User: An aspartate on a target helix sits against the antibody's CDR-H2 loop, hydrogen-bonding with both a side chain and the backbone. The target is a resolvase/invertase-type recombinase catalytic domain-containing protein from Corynebacterium, and the binder is an antibody Fv.

Target sequence: MHPVFVTRPVRSVEDLGAAIIVVAYGRAAAETRPVPRNLDALADLLRETQVRRVVVTDWRVPEASIGGLLDVFADTGVELTH

Starting design: VH: QVQLVESGGGVVQPGTSLRLSCAASGFIFSYFKMHWVRQAPGKGLEWVAIISYEGGYKYYADSVKGRFTISRDNSRNTLYLQMNSLRAEDTAVYYCAKRTYSLRGGQIVISMHWGQGTLVTVSS VL: DIQMTQSPSTLSASVGDRVTITCRASQSVSNDLAWYQQKPGKAPKLLIYKASNLASGVPLRFSGSGSGTEFTLTISSLQPDDFATYYCQQSRPHWTFGQGTKVEIK

Predicted starting complex, target first:
């Protein structure tokens, strides 16, 4: 199991997706990859990278937006800790 | 105050079509995958279909594949189930459902929210 | 699709009894297993998610265990409110329900 540790602030789907891309593909490759802009795209990223656990140390997601991120992680079976 | 309200059920003849709606309120609809689940009178639960957040992916139970179409309109906060070529075995209460989440002391607690259901009866 | 088989199909018990219901999956679902309670004329209520976590508002007498292909729901001391039908549900590709276990008063 390879946890992804995200230490940068996470406010959105885009922030979380960008961090996962850097960890999964490396910084250079991440500069050319599209950042997910919606929950379907984030779900596709989680499935593609086969990440099993994501740990976010600086969680700044607004309360109104939390439900969507939680649903994606539950749907893909990826563990989220924050 | 999450609400899911199904409508469109009724008594219909075999071979006909019917469209169910599920009106959603109290949450950001596009943030959730949505499900249809049905229950025939006196029988167990049967999952029917799922639709992704933007409708990019849809899956169906084998019992309804090719006859039913799930769809959503995120601008109207409404989930749909188009049911074609109805059969007697499609007689059931149809529920729409989604996962619900809360935070308690930093811990995520999962629950489910179901609508009240709408009855579809297929009989001659 | 993954088949979910519950046993027993019907269970007679008295208030205060310890009740155990089992669920077997046709292939591994890891811990992606939920338990629901349903009373006649009502929508199902989530009891347990991810095999062992209590959903919001569920009494502590309910517990879940297991992983992979074998799962158990336990009611430590049956109460009058617990006479209902119980379903297991896996969600690993998509939802699949067990056939149900009806818990009846003895």
């Amino acid at each position: 199991m390879h946890p992804v540790f995200v230490t940068r602030p996470v406010r959105s789907v885009e922030d979380l997706g960008a961090a996962i891309i850097v960890v999964a593909y490396g910084r250079a490759a991440a500069e050319t990859r599209p950042v997910p802009r919606n929950l379907d795209a984030l779900a596709d990223l989680l499935r593609e990278t086969q990440v099993r656990r994501v740990v976010v140390t600086d969680w700044r997601v607004p309360e109104a937006s939390i439900g969507g991120l939680l649903d994606v992680f539950a749907d893909t079976g990826v563990e989220l800790t924050h | 105050q999450v609400q899911l309200v199904e409508s469109g059920g009724g008594v219909v003849q075999p071979g006909t079509s019917l469209r169910l709606s599920c009106a959603a309120s109290g949450f950001i609809f596009s943030y959730f995958k949505m499900h249809w689940v049905r229950q025939a009178p006196g029988k167990g639960l049967e999952w029917v279909a799922i639709i992704s957040y933007e409708g990019g992916y849809k899956y169906y139970a084998d019992s309804v594949k090719g006859r039913f179409t799930i769809s959503r309109d995120n601008s109207r906060n409404t989930l749909y189930l188009q049911m074609n070529s109805l059969r007697a075995e499609d007689t059931a209460v149809y529920y729409c459902a989604k996962r619900t989440y809360s935070l308690r002391g930093g811990q995520i607690v999962i629950s489910m929210h179901w609508g009240q259901g709408t009855l579809v009866t297929v009989s001659s | 699709d993954i088949q979910m088989t519950q046993s027993p199909s019907t269970l007679s018990a008295s208030v205060g009894d310890r009740v155990t219901i089992t669920c077997r999956a046709s292939q591994s679902v890891s811990n992606d297993l939920a338990w629901y309670q349903q009373k006649p004329g009502k929508a199902p209520k989530l009891l347990i998610y991810k095999a062992s976590n209590l959903a919001s508002g569920v009494p502590l007498r309910f517990s879940g265990s297991g992983s992979g292909t074998e799962f158990t729901l336990t009611i430590s001391s049956l109460q009058p409110d617990d006479f209902a039908t119980y379903y297991c549900q896996q969600s690993r590709p998509h939802w699949t329900f067990g056939q149900g276990t009806k818990v009846e008063i003895k």

How do the two meet?

Model: All structures and binding changes here are computational predictions, not observations. Numbering runs sequentially along each chain rather than by an antibody scheme.

That aspartate is target D40, met by heavy-chain S52, Y53 and E54. Heavy-chain Y53 also reaches target L39, D71 and V72. Heavy-chain F32, K33, R99 and Y101 gather around target D71, while heavy-chain I28 and Y31 rest on target A64 and S65 respectively.

User: Is heavy-chain Y53I harmful or helpful to the complex?

Model: Very harmful, by prediction. The tyrosine lies against target L39, D40, D71 and V72 and hydrogen-bonds with the last three. With isoleucine, the antibody cannot be placed reliably. A short, branched hydrocarbon probably lacks the reach and polarity to span this patch.

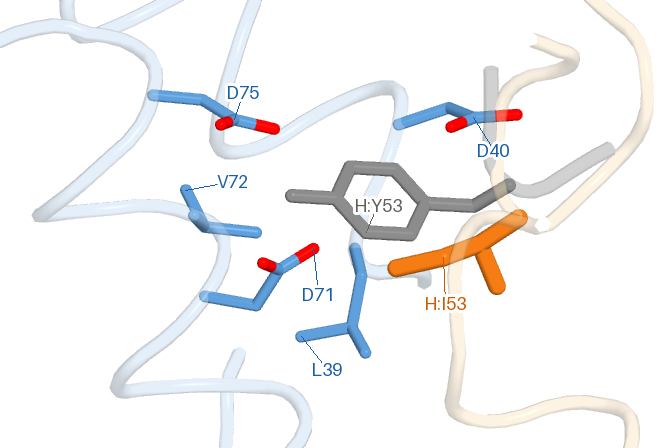
Heavy-chain Y53I, with the old side chain gray, the new one orange, and target L39, D40, D71, V72 and D75 blue. The close-ups each come from a single predicted structure, whose polar contacts are dashed; the description keeps to bonds found in a majority of the models.

User: If heavy-chain Y31W went in, would the complex be more or less stable?

Model: Far less stable, as modelled. This CDR-H1 tyrosine covers target L39, S65 and G68, and the mutant has no dependable binding arrangement. The larger indole may not fit so close to the helix.

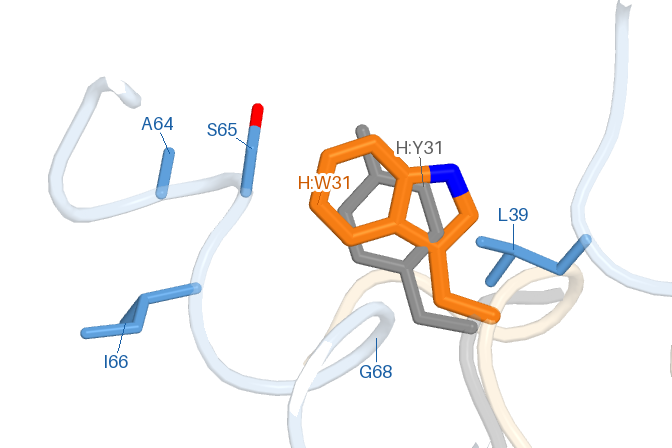
Heavy-chain Y31W beside target L39, A64, S65 and G68.

User: Describe how heavy-chain Y31R binds compared with the starting design.

Model: It is predicted to bind much more weakly. Its placement is uncertain, so new contacts cannot be assigned. A long, charged side chain seems a poor match for the uncharged surface beneath the tyrosine.

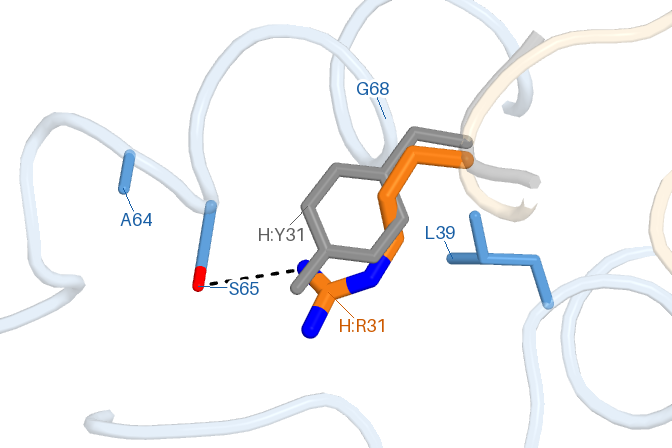
Heavy-chain Y31R beside target L39, A64, S65 and G68.

User: Does heavy-chain R99L harm or help?

Model: It harms predicted binding. This CDR-H3 arginine forms a salt bridge with target D71 and leans on A74, whereas leucine only grazes D71. An unfavorable closeness between heavy-chain K33 and target R47 also disappears, apparently without making up for the lost bridge.

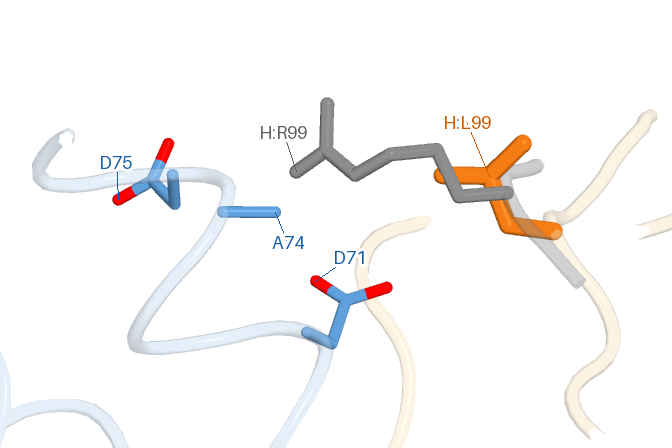
Heavy-chain R99L with target D71, A74 and D75.

User: Would heavy-chain Y53G make the complex more or less stable?

Model: Much less stable in the prediction, with no trustworthy pose. Glycine removes both the ring that spans target L39 to V72 and the hydroxyl, and it may also loosen the loop.

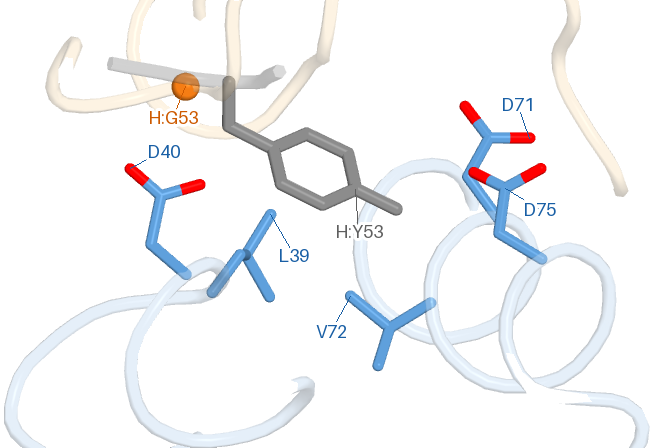
Heavy-chain Y53G with target L39, D40, D71 and V72.

User: How does heavy-chain Y53I/L103K compare with the starting design?

Model: It is expected to bind far more weakly, and its position on the target is unresolved. Heavy-chain L103, in CDR-H3, has no consistent target contact beforehand. Y53I alone is already very damaging, so the lysine offers no evident rescue, and its own effect is unclear.

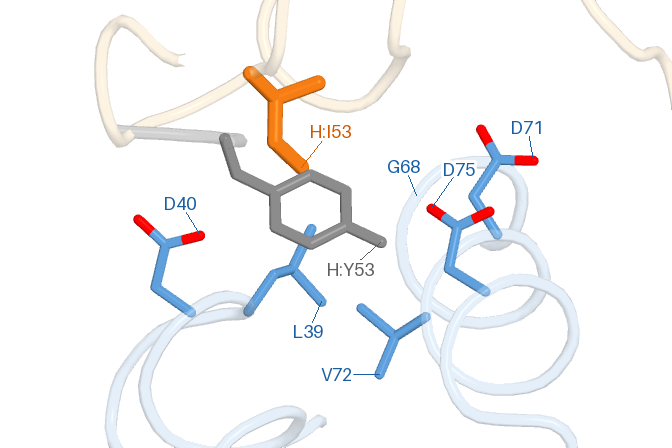
Heavy-chain Y53I in the double mutant, with target L39, D40, G68, D71 and V72.

User: Is heavy-chain Y53D harmful or helpful?

Model: Strongly harmful, as computed, and no reliable complex emerges. Aspartate gives up the aromatic packing and would put a negative charge between target D40 and D71, which probably repel it.

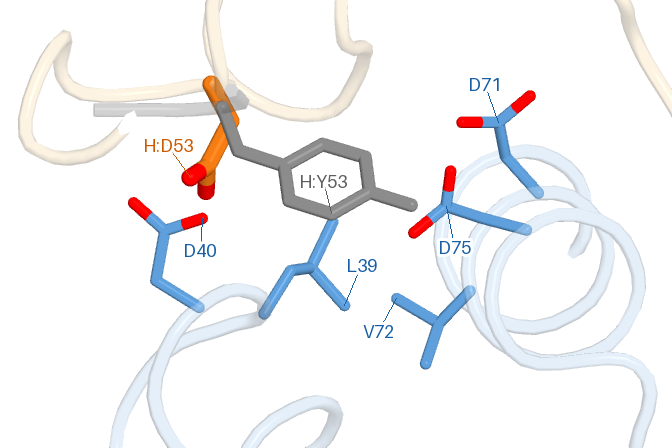
Heavy-chain Y53D laid onto the earlier design's pose, with target L39, D40, D71 and V72.

User: With heavy-chain S52T/E54A, would the complex be more or less stable?

Model: More stable, by prediction, making this the best design so far. Threonine keeps serine's hydrogen bond to target D40. Alanine keeps glutamate's packing and backbone bond there and adds contact with target N38.

The backbones of heavy-chain G55 and G56 now also bond to D40, and heavy-chain L103 meets target I66. Heavy-chain K33 and Y53 each lose a hydrogen bond to target D71, and K33 is no longer near target R47. Removing a negative charge beside D40 plausibly lets the loop close around it, but neither substitution is tested alone.

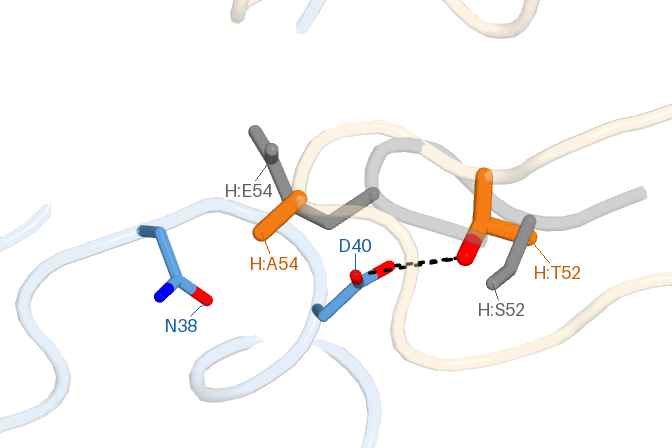
Heavy-chain S52T/E54A with target N38 and D40.

User: Describe how adding heavy-chain G56R changes binding relative to that design.

Model: The mutant is predicted to bind more tightly, and G56R is carried forward. Arginine retains glycine's backbone bond to target D40, lies against that residue and forms a salt bridge with target D44. It seems to reach a second acid without disturbing the hold on the first.

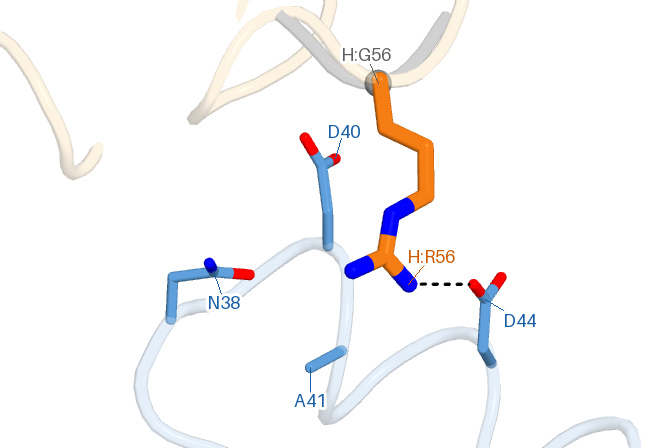
Heavy-chain G56R with target N38, D40, A41 and D44.

User: Is heavy-chain Y31K harmful or helpful to the best design so far?

Model: Harmful, as modelled. Lysine still touches target S65 but loses the tyrosine's contacts with L39 and G68. A flexible, charged chain is probably a poor partner for the leucine.

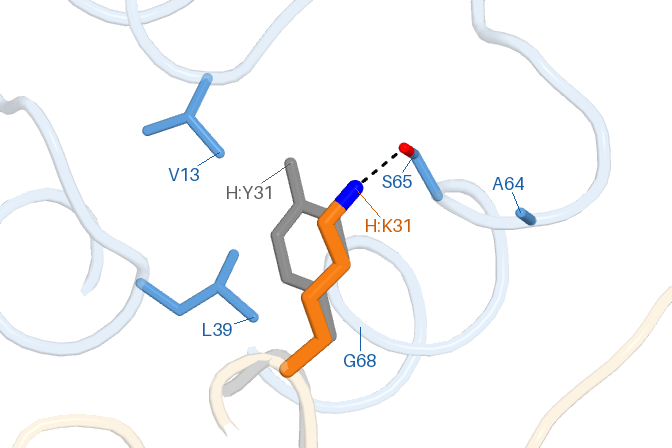
Heavy-chain Y31K with target V13, L39, S65 and G68.

User: If heavy-chain A54D went in, would stability rise or fall?

Model: Predicted stability falls sharply. Aspartate keeps the contact with target N38 and the backbone bond to D40, but trades alanine's packing on D40 for a close approach of two negative charges. That supports the idea that an acid is unwelcome here.

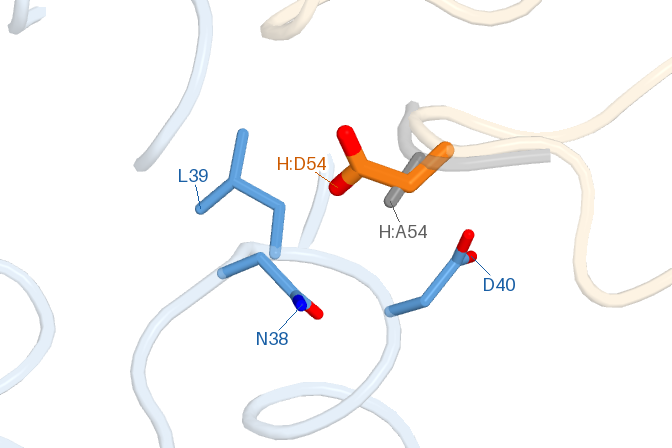
Heavy-chain A54D with target N38, L39 and D40.

User: How does heavy-chain R99N bind compared with the best design so far?

Model: More weakly, by prediction. In this background the arginine only brushes target D71, and asparagine makes no lasting contact. Heavy-chain R56 gains contact with target A41, and heavy-chain Y101 a hydrogen bond to D71, so the contacts explain the decline poorly. Losing positive charge near an acidic surface may matter.

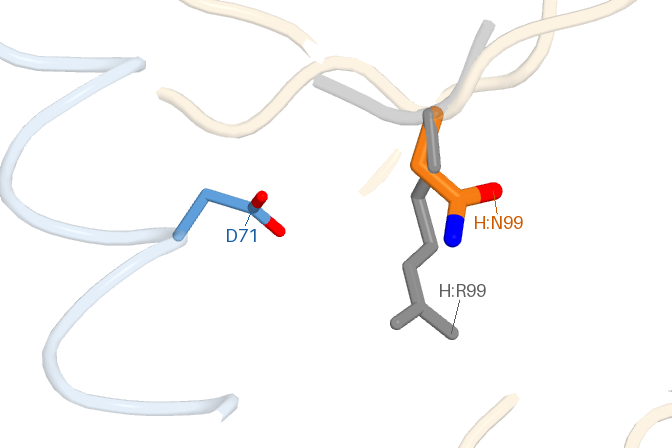
Heavy-chain R99N with target D71.

User: Would heavy-chain Y53R harm or help the complex?

Model: It is computed to do great harm. Arginine keeps contact with target L39 and V72 and forms salt bridges with D40, D71 and D75, but loses the tyrosine's packing on D40 and D71. New contacts from heavy-chain F32 and R56 to target G67 and A41 do not rescue it. The ring's shape appears to matter more than complementary charge.

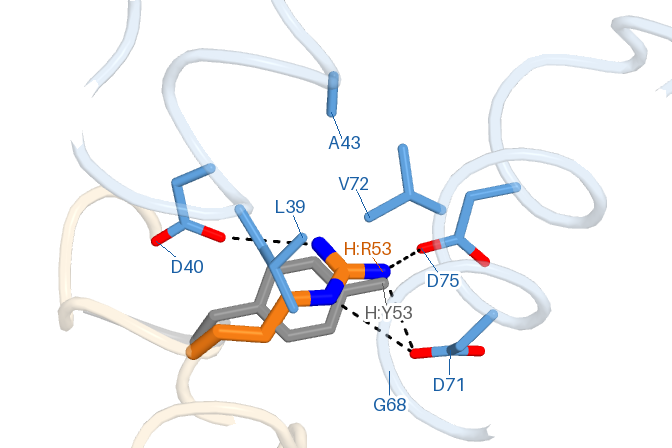
Heavy-chain Y53R with target L39, D40, D71, V72 and D75.

User: Would the complex be more or less stable with heavy-chain T52R?

Model: Far less stable, as modelled. Threonine's hydrogen bond to target D40 gives way to salt bridges with D40 and D75, but the arginine approaches positively charged target R47. Heavy-chain R56 also loses its backbone bond and packing with D40, suggesting that the bulk displaces the loop.

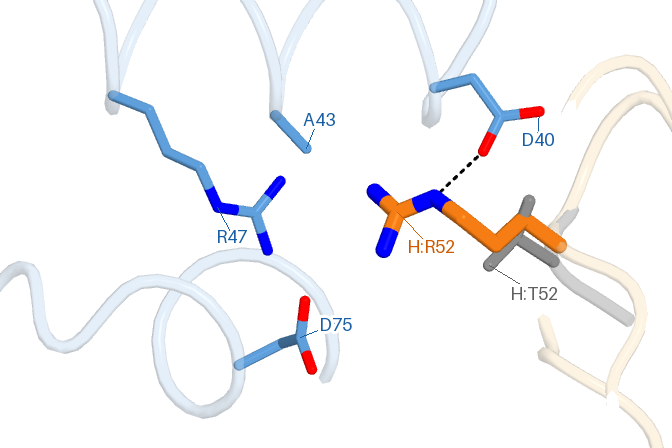
Heavy-chain T52R with target D40, A43, R47 and D75.

User: Describe how heavy-chain T52R/G55R binds compared with the best design so far.

Model: Predicted binding is much weaker. Heavy-chain R52 again pairs with target D40 close to target R47, while heavy-chain R55 loses glycine's backbone bond to D40 and finds no steady partner. Heavy-chain R56 lets go of D40 and heavy-chain A54 of target N38, although heavy-chain F32 gains target G67. T52R is very harmful alone, so the share due to G55R is unknown.

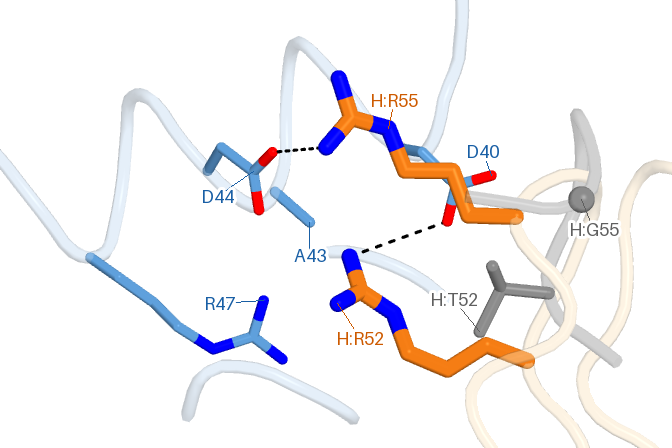
Heavy-chain T52R/G55R with target D40, A43, D44 and R47.

User: Is heavy-chain F32H harmful or helpful?

Model: Helpful, by prediction, and it joins the best design so far. This CDR-H1 phenylalanine touches target G67 and D71 in the starting design but has no persistent contact by this stage. Histidine has none either, so the contacts do not explain the gain.

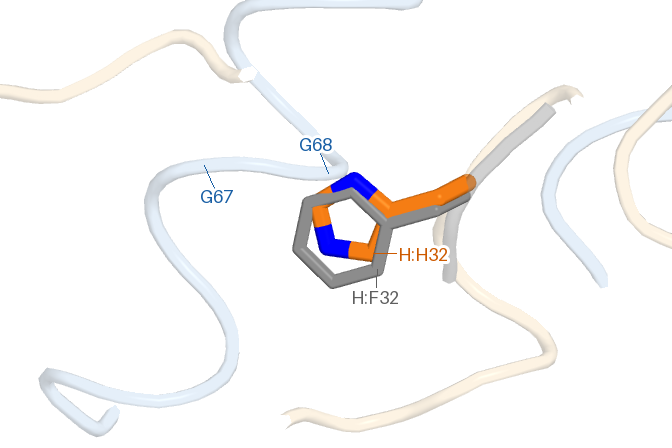
Heavy-chain F32H with target G67 and G68.

User: If heavy-chain Y31T went into that design, would the complex be more or less stable?

Model: About equally stable, as computed, so the tyrosine stays. Threonine keeps contact with target L39 while giving up S65 and G68. Since lysine keeps only S65 and fares worse, an uncharged contact with L39 may be what counts, though the two mutants have different backgrounds.

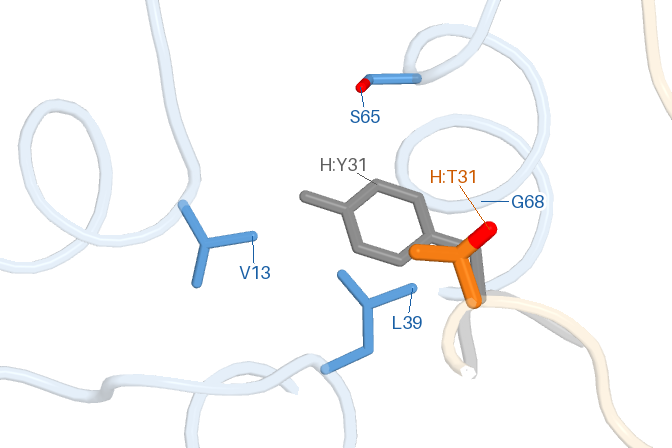
Heavy-chain Y31T with target V13, L39, S65 and G68.

User: How does heavy-chain Y53N/R56A bind compared with the best design so far?

Model: Far more weakly, in the prediction. Asparagine touches target L39 and makes a backbone bond to D40, but loses the tyrosine's hold on D71 and V72. Alanine preserves arginine's contacts with target D40, but not the A41 contact or the D44 salt bridge. Both losses could contribute, and this mutant cannot separate them.

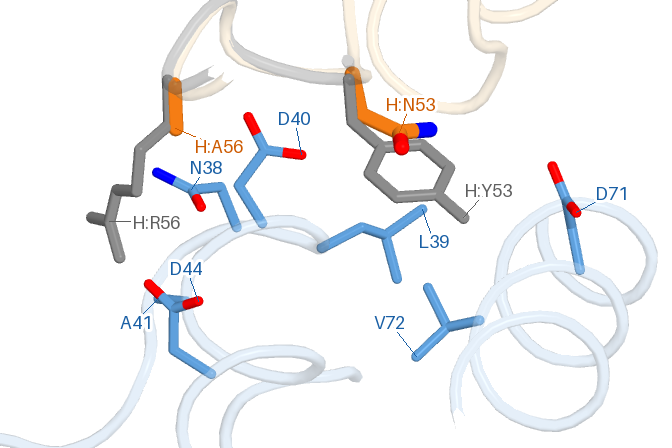
Heavy-chain Y53N/R56A with target L39, D40, A41, D44, D71 and V72.

User: Which design is best overall?

Model: The one carrying heavy-chain F32H/S52T/E54A/G56R, with the light-chain sequence unchanged. It is predicted to bind far better than the starting design, with a confidently modelled interface.

Final design: VH: QVQLVESGGGVVQPGTSLRLSCAASGFIFSYHKMHWVRQAPGKGLEWVAIITYAGRYKYYADSVKGRFTISRDNSRNTLYLQMNSLRAEDTAVYYCAKRTYSLRGGQIVISMHWGQGTLVTVSS VL: DIQMTQSPSTLSASVGDRVTITCRASQSVSNDLAWYQQKPGKAPKLLIYKASNLASGVPLRFSGSGSGTEFTLTISSLQPDDFATYYCQQSRPHWTFGQGTKVEIK

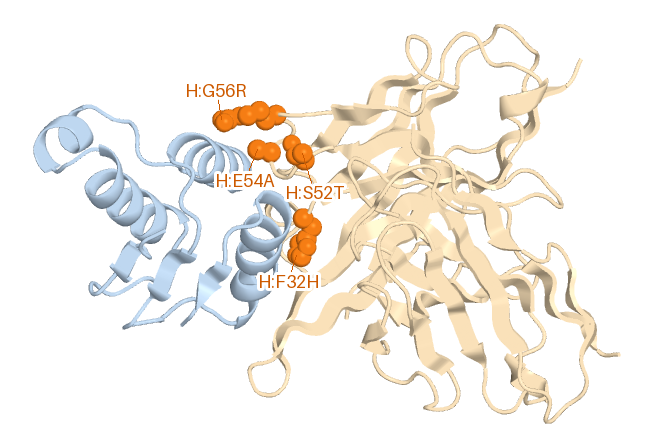
The whole final complex, with the target pale blue, the binder pale orange and the side chains that differ from the start as orange spheres.

User: What does this target want from a binder?

Model: The predictions favor a CDR-H2 loop that wraps target D40 in hydrogen bonds, from the side chain at heavy-chain position 52 and the backbone at 54 to 56. They favor a small hydroxyl residue at 52, a small uncharged one at 54, glycine retained at 55, and arginine at 56 to reach target D44. Heavy-chain Y53 links this patch to target D71 and V72, and every mutant replacing it fares far worse.

Elsewhere, they favor tyrosine or threonine at heavy-chain 31 against target L39, along with histidine at heavy-chain 32 and arginine at 99, although the final contacts explain neither of those two. Heavy-chain K33 pairs with target D71 and D75, and heavy-chain Y101 and L103 cover target L70, but none is varied alone.

The predictions argue against acids at heavy-chain 53 or 54, and against tryptophan or long positive side chains at 31. They also argue against adding arginine merely because the site is acidic: at heavy-chain 52 and 53 it forms salt bridges yet greatly weakens modelled binding. Added charge appears to help where the loop keeps its fit.